# Design review: a minibinder for an HD domain-containing protein

The target was an HD domain-containing protein from Bacilli, and the sequence used may be just one domain of it.

Target sequence: MLSKVQKIIIKDTEEYVFQLLKDDASGHDWWHIDRVRKLAKNIAENELEDINLFVCEMAALLHDVADGKLNNTEAEGEKKVRNWLSQYRLTKKESQQIMEIILHLSYKGGTNKVVLSSIEGRIVQDADRLDAMGAIGIARTMAYSGSKNRLIHDPAKKARDHLTIEEYRSGEDTAIMHFYEKLLRLKNEMNTTVGEQLAEKRHSYMEDYLKEFYAEWDGER

The site comprised the helical target residues V5, I8, I9, K11, D12, E15, Y16, Q19, N83, W84 and Q87, with Y88 and R89 in a loop. The binder had 84 residues.

Starting design: MSYDFDKLEKRVARKRAKGGDAGDEIYQMLLVLRMLKRILEAKQKEGGDDDDLDDLLAAIIILRRAIKRKLDRADDDDDDDDDD

Modelled complex:
Amino acid sequence: MLSKVQKIIIKDTEEYVFQLLKDDASGHDWWHIDRVRKLAKNIAENELEDINLFVCEMAALLHDVADGKLNNTEAEGEKKVRNWLSQYRLTKKESQQIMEIILHLSYKGGTNKVVLSSIEGRIVQDADRLDAMGAIGIARTMAYSGSKNRLIHDPAKKARDHLTIEEYRSGEDTAIMHFYEKLLRLKNEMNTTVGEQLAEKRHSYMEDYLKEFYAEWDGER
Amino acid sequence: MSYDFDKLEKRVARKRAKGGDAGDEIYQMLLVLRMLKRILEAKQKEGGDDDDLDDLLAAIIILRRAIKRKLDRADDDDDDDDDD
Repeated sequence: MLSKVQKIIIKDTEEYVFQLLKDDASGHDWWHIDRVRKLAKNIAENELEDINLFVCEMAALLHDVADGKLNNTEAEGEKKVRNWLSQYRLTKKESQQIMEIILHLSYKGGTNKVVLSSIEGRIVQDADRLDAMGAIGIARTMAYSGSKNRLIHDPAKKARDHLTIEEYRSGEDTAIMHFYEKLLRLKNEMNTTVGEQLAEKRHSYMEDYLKEFYAEWDGER
Repeated sequence: MSYDFDKLEKRVARKRAKGGDAGDEIYQMLLVLRMLKRILEAKQKEGGDDDDLDDLLAAIIILRRAIKRKLDRADDDDDDDDDD
């Protein structure tokens, strides 16, 4: 249960993150953050474990503040979040849990030194992955691909099994390749039972979308 | 003082330097905010009651947001020259 002051802290953090991201048209806009928080709350309220909802909501709100798109280094991003949290009366454990989650989610490779050890972190990770799936995930993928001048589809190109970070950032894949290289694999990466249930629905929707996409591509419908 | 409070103080100082009643009013609110922060810090060192400390923190957060909203509204009024 959220205390009165915890609700106020969350609302204050919401406004902070909104101001940072309100003009960001990348895939990490404010509305992505808002959807991830809503998903994390849904998962947390339906899990059987005793969940610290404050940690979940704060980590969800702040998870992109340390991202490389907003910071030159991971240390800069980490400092920014720590400075924001320092104005509240958080316990050392709460601060550590929130930071662990944020750093794990924002760090995309090179090392595995930030380990996601909490159920709260697993919940937020599931929520973040879910926002890349389903109808929202399709829309986000097409918008991002358009911003990078990528083809929708090229039948001559095959899905790559393991993307390096350099290949992922190269911008040479098509929007449809991204489904096979990443999005259709996300349901198998869920950490929670509720996350799996939500992912199954979103995954099934993307499969139906692709079936119709190819029929239309081929002129059959 | 947190990073966010430093930015707020700089905005208030700039608004006040431009003159006008809005800047002075917002500055008076900032003085109250500073007082509440000092009281919270003192009570934390004393080991004060958690409910009282939480109430003080809530009041500080609410007032800071009120100051920010007034600064935003005052900037809109000053931006009659946005067409420059």

Its third helix made the initial interface. Binder D50 and D54 formed salt bridges with target R89, while binder L53, L57, I61 and I62 lay across target R89, V5, I8, D12 and Y88. Binder R64 and R65 paired with target D12 and E15, respectively.

All structures and outcomes here were computed, and none came from an assay. Each variant was built on and compared with the working design, the best so far. Edits always name binder residues.

## 1. L53Q/I61A

With L53Q/I61A, computed binding went down sharply. Both positions were on helix 3, where L53 had rested against target R89 and I61 against target I8, D12 and Y88. The variant could not be placed reliably on the target. Losing hydrophobic surface at two places was a plausible cause, though neither edit could be blamed individually.

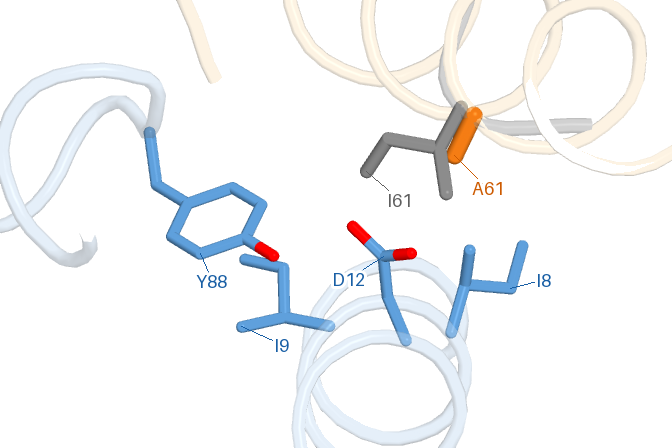
I61A laid onto the earlier pose near target I8, I9, D12 and Y88, with the old side chain gray, the new one orange and target residues blue. Only one of the repeated predictions is pictured each time, with dashes for its possible hydrogen bonds; the text goes by what most predictions agree on, which may be fewer bonds.

## 2. Y3N/R65M

Y3N/R65M raised computed binding and became the working design. Position 3, on helix 1, made no lasting contact before or after. On helix 3, R65 gave up its salt bridge with target E15, and M65 settled against target K11 and D12. Methionine may have suited the carbon portions of those side chains while removing a positive charge near the lysine, but Y3N could also have contributed.

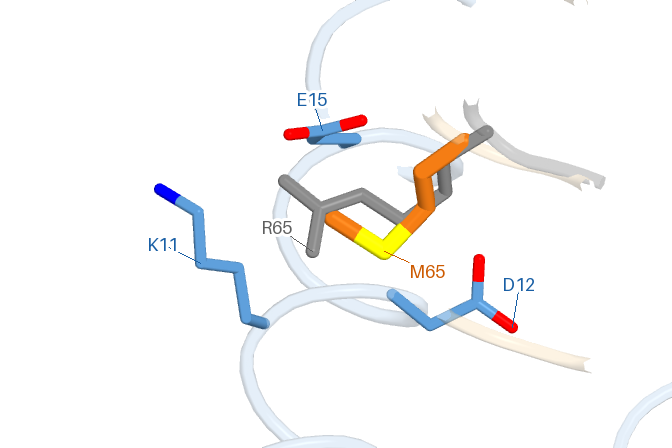
R65M with target K11, D12 and E15.

## 3. Q44D

Q44D left computed binding essentially unchanged and was not kept. Both glutamine and aspartate at this helix 2 position only grazed target R89. The added negative charge formed no salt bridge, perhaps because it sat too far toward the edge.

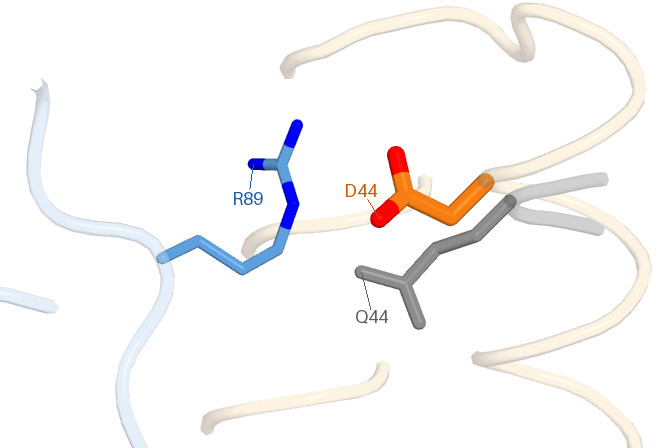
Q44D with target R89.

## 4. R69I

Computed binding went down with R69I. Neither side chain held a consistent target contact from this helix 3 position, so the contacts did not explain the loss. The working design kept its arginine.

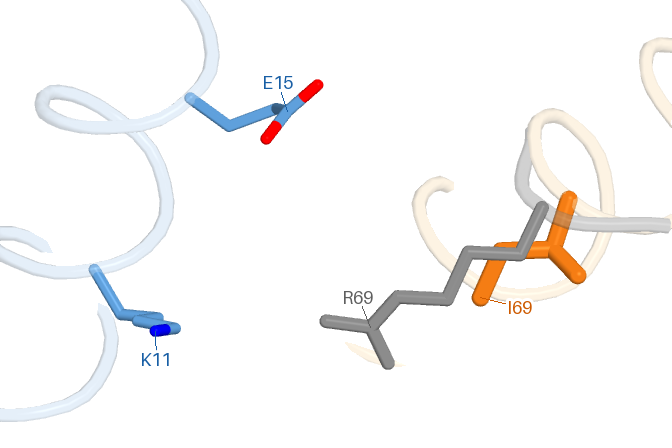
R69I with target K11 and E15.

## 5. A58P

A58P brought a large drop in computed binding. A58 had lightly brushed target V5 and I8, and the proline variant had no dependable bound arrangement. Proline lacks the backbone hydrogen that a helix needs for its hydrogen bonds, so it probably distorted helix 3 in the middle of the interface.

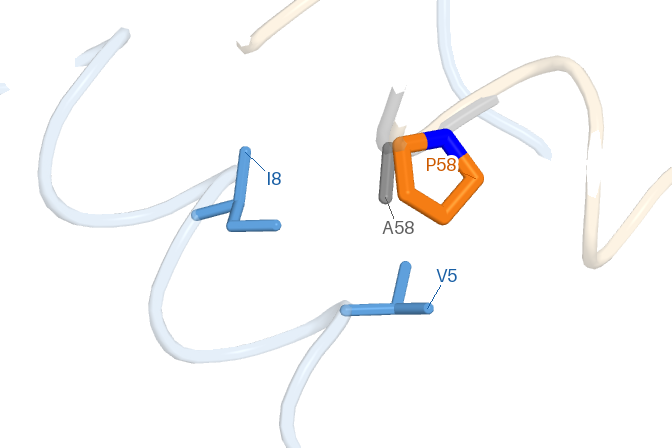
A58P with target V5 and I8.

## 6. D4S/A58K/I61A

For D4S/A58K/I61A, computed binding went down steeply. D4, on helix 1, had only skimmed target W84, and the new contacts could not be read because the complex was uncertain. Lysine may have crowded the space by target V5 and I8, while alanine at 61 could cover less of target I8 and Y88. Both variants containing I61A fared badly, but each carried other edits.

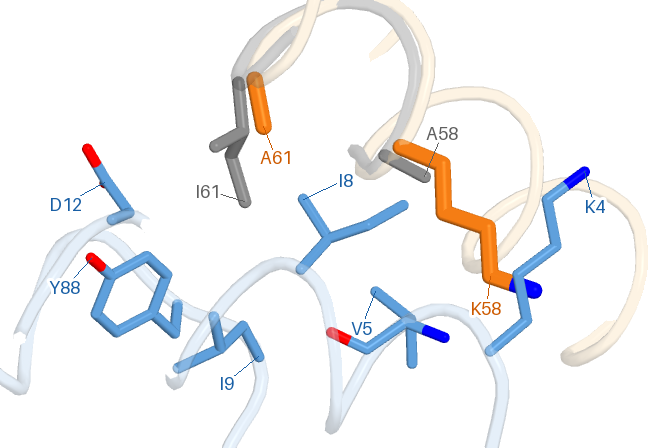
I61A and A58K laid onto the earlier pose near target K4, V5, I8, I9, D12 and Y88.

## 7. D50M/R69K

D50M/R69K lowered computed binding by a wide margin. At position 50 on helix 3, a salt bridge with target R89 gave way to simple packing against it. Position 69 had no persistent contact with either side chain. The lost charge pair was the visible explanation, although variant 4 had shown that replacing R69 could be costly by itself.

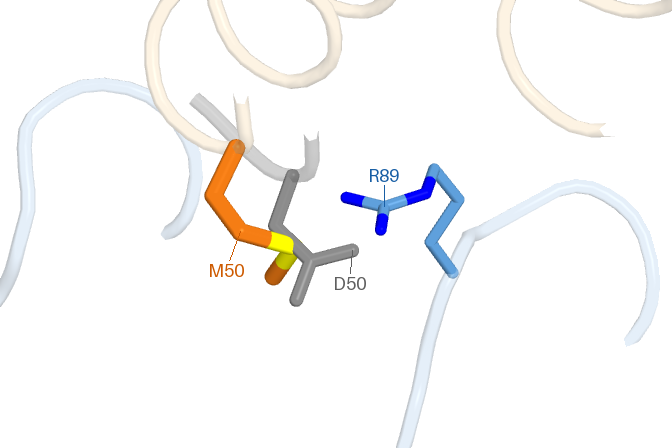
D50M with target R89.

## 8. D4F/I61L/K68R

Computed binding went up with D4F/I61L/K68R, and all three edits entered the working design. F4 lay against target N83 and W84, offering an aromatic ring to a tryptophan that aspartate had hardly reached. L61 kept the contacts with target I8 and Y88 but dropped the one with D12.

On helix 3, K68 had lacked a regular partner, whereas R68 bridged to target D12 and E15, as its broad guanidinium group allows. Binder M65 also gained packing on target E15. The aromatic contact and new charge pairs both plausibly helped, but their shares could not be separated.

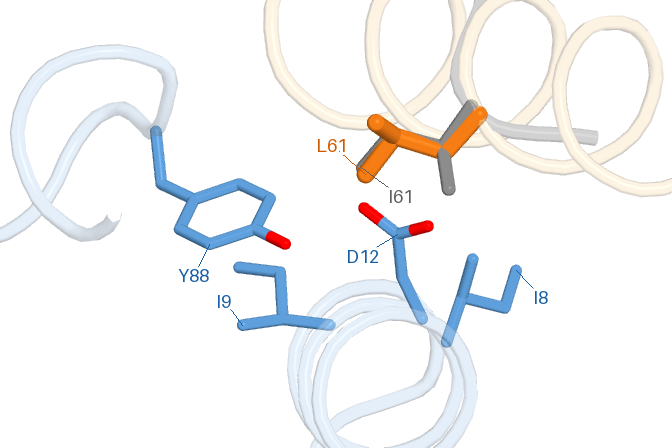
I61L with target I8, I9, D12 and Y88.

## 9. D54E/L57E

D54E/L57E sent computed binding down. Both helix 3 positions still touched target V5, but 54 lost its salt bridge with target R89 as E57 formed one. Binder D55 gained a bridge to target K4. Meanwhile binder D50 and L53 lost target R89, and binder M65 lost target E15. The new charge pairs apparently did not repay the disruption.

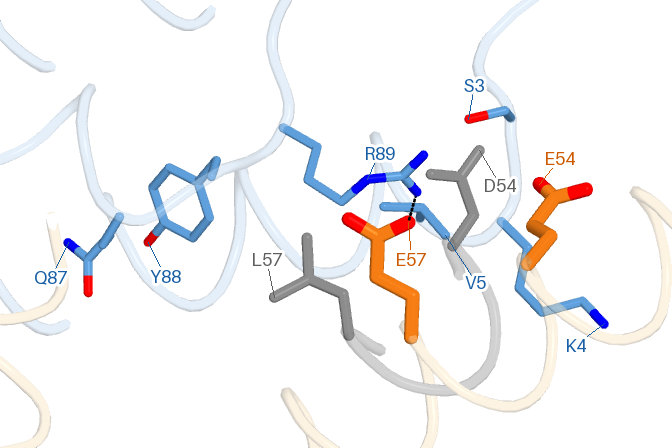
L57E and D54E with target S3, K4, V5, Q87, Y88 and R89.

## 10. L40F

L40F increased computed binding and was carried forward. Leucine at this helix 2 position had made no sustained contact, while phenylalanine reached target R89. This lone edit could take the credit, probably because a larger, flat ring packs well against arginine.

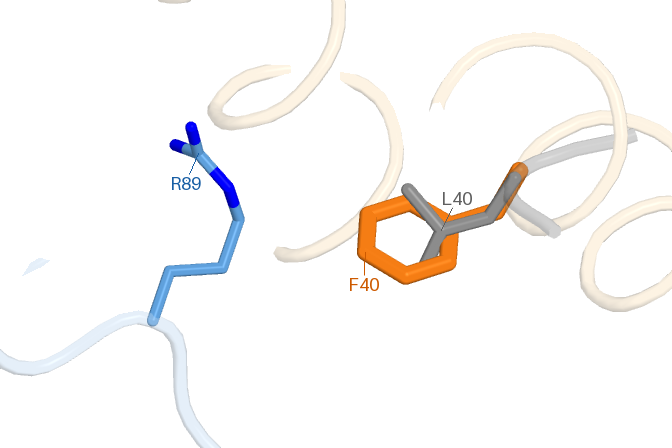
L40F with target R89.

## 11. K7H/L57E

Under K7H/L57E, computed binding fell. Position 7, on helix 1, had no stable target contact in either form. E57 retained the leucine's packing on target V5 and R89, adding a salt bridge and a hydrogen bond to the R89 backbone. Stripping water from a carboxylate beside a valine may have cost more than those bonds returned, though K7H could also have mattered.

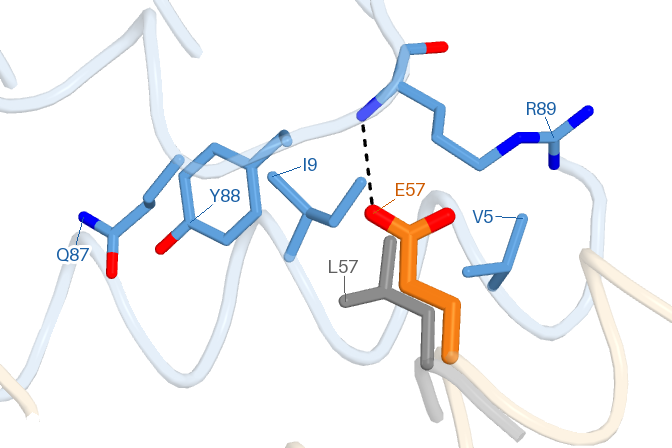
L57E with target V5, I9, Q87, Y88 and R89.

## 12. F4R/G23S/R64A

F4R/G23S/R64A reduced computed binding. F4 had by then been lying across target N83, W84 and Q87. R4 still touched W84, hydrogen-bonded to Q87 and bridged to target D12. On helix 3, R64A removed the existing bonds to those same two residues, D12 and Q87. Position 23, on helix 2, had no regular contact either way. The new arginine seemingly could not replace both the ring and R64.

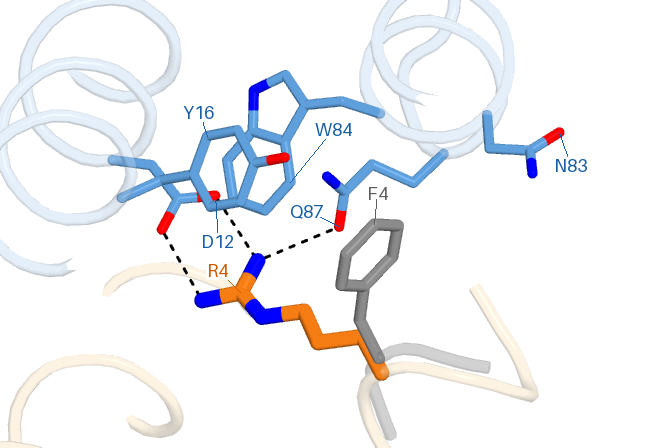
F4R with target D12, Y16, N83, W84 and Q87.

## 13. K7H/D54E/L57E

Computed binding also declined with K7H/D54E/L57E. H7 again found no steady partner. As in variant 9, E57 paired with target R89 while binder positions 50, 53 and 54 lost it, and binder M65 lost target E15. New contacts from binder D55 and A58 to target K4, and from binder R64 to target Q87, evidently fell short. Every variant with L57E ranked lower, although that edit was never tested alone.

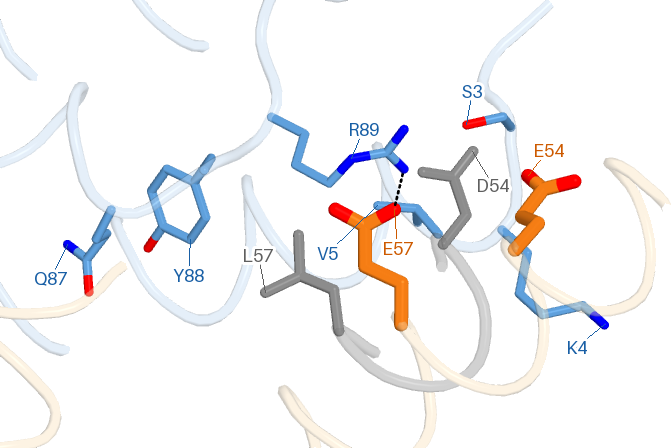
L57E and D54E with target S3, K4, V5, Q87, Y88 and R89.

## 14. F4Y/L53Y

With F4Y/L53Y, computed binding went down heavily. Y4 kept target W84 and Q87 but lost N83. Y53 still touched target R89, yet binder D54 lost its salt bridge to that arginine and binder L57 its packing on it. The bulkier residue at 53 may have displaced R89, though the extra hydroxyl at 4 could have shared the blame.

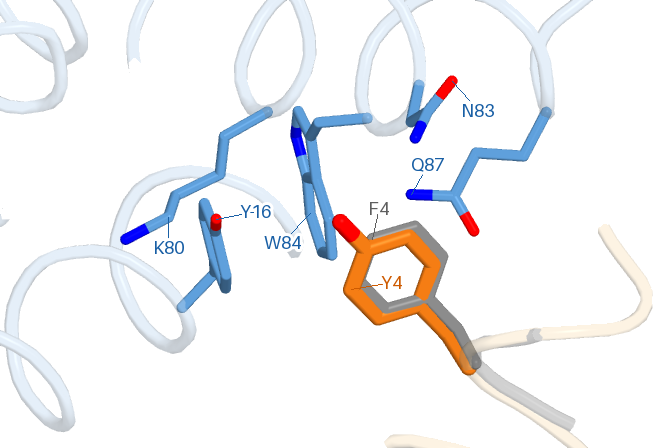
F4Y with target Y16, K80, N83, W84 and Q87.

## 15. K7H/L8V/D84N

K7H/L8V/D84N took computed binding down. None of these positions, two on helix 1 and one in the terminal loop, contacted the target consistently before or after. Binder F4 nevertheless lost target N83 and W84, suggesting that the nearby edits had shifted its helix.

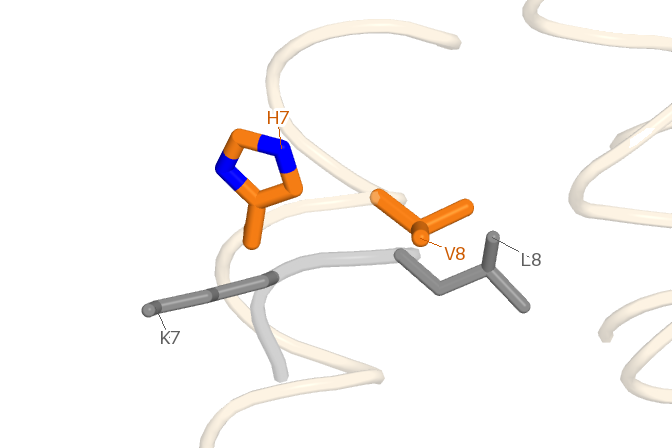
K7H and L8V, with the old binder laid onto the new pose and no target residue close enough to draw.

## The final design

The best design was variant 10, carrying Y3N/D4F/L40F/I61L/R65M/K68R. Its computed binding was far above that of the start, and its interface was predicted with confidence.

Final design: MSNFFDKLEKRVARKRAKGGDAGDEIYQMLLVLRMLKRIFEAKQKEGGDDDDLDDLLAAILILRMAIRRKLDRADDDDDDDDDD

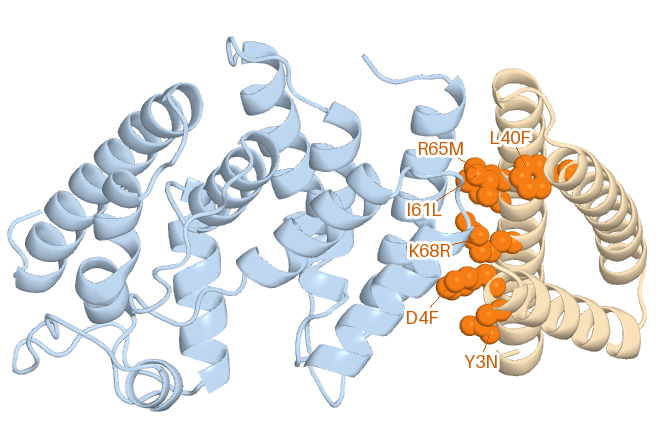
The final complex, with the target pale blue, the binder pale orange and side chains that differ from the start as orange spheres.

## What the predictions favored

The predictions favored an intact helix 3 with a hydrophobic middle: binder L57, L61 and I62 over target V5, I8 and Y88, with small A58 alongside. Target R89 was best served by binder aspartates at 50 and 54, leucines at 53 and 57, and phenylalanine at 40, the only gain traced to one edit.

At the other end, the preferred design set binder arginines 64, 68 and 69 against target D12 and E15, although R69 also lay near the like charge of target K11. Binder M65 packed among these residues, binder D72 hydrogen-bonded to target Q19, and binder F4 covered target N83, W84 and Q87.

The predictions argued against proline at binder position 58 and isoleucine at 69. Less certainly, since the edits came in groups, they disfavored shrinking 61 or 64, charging 57 or 58, removing the acid at 50, lengthening 54, replacing L53 and disturbing helix 1 around F4. Extra salt bridges brought no predicted gain where they displaced established contacts.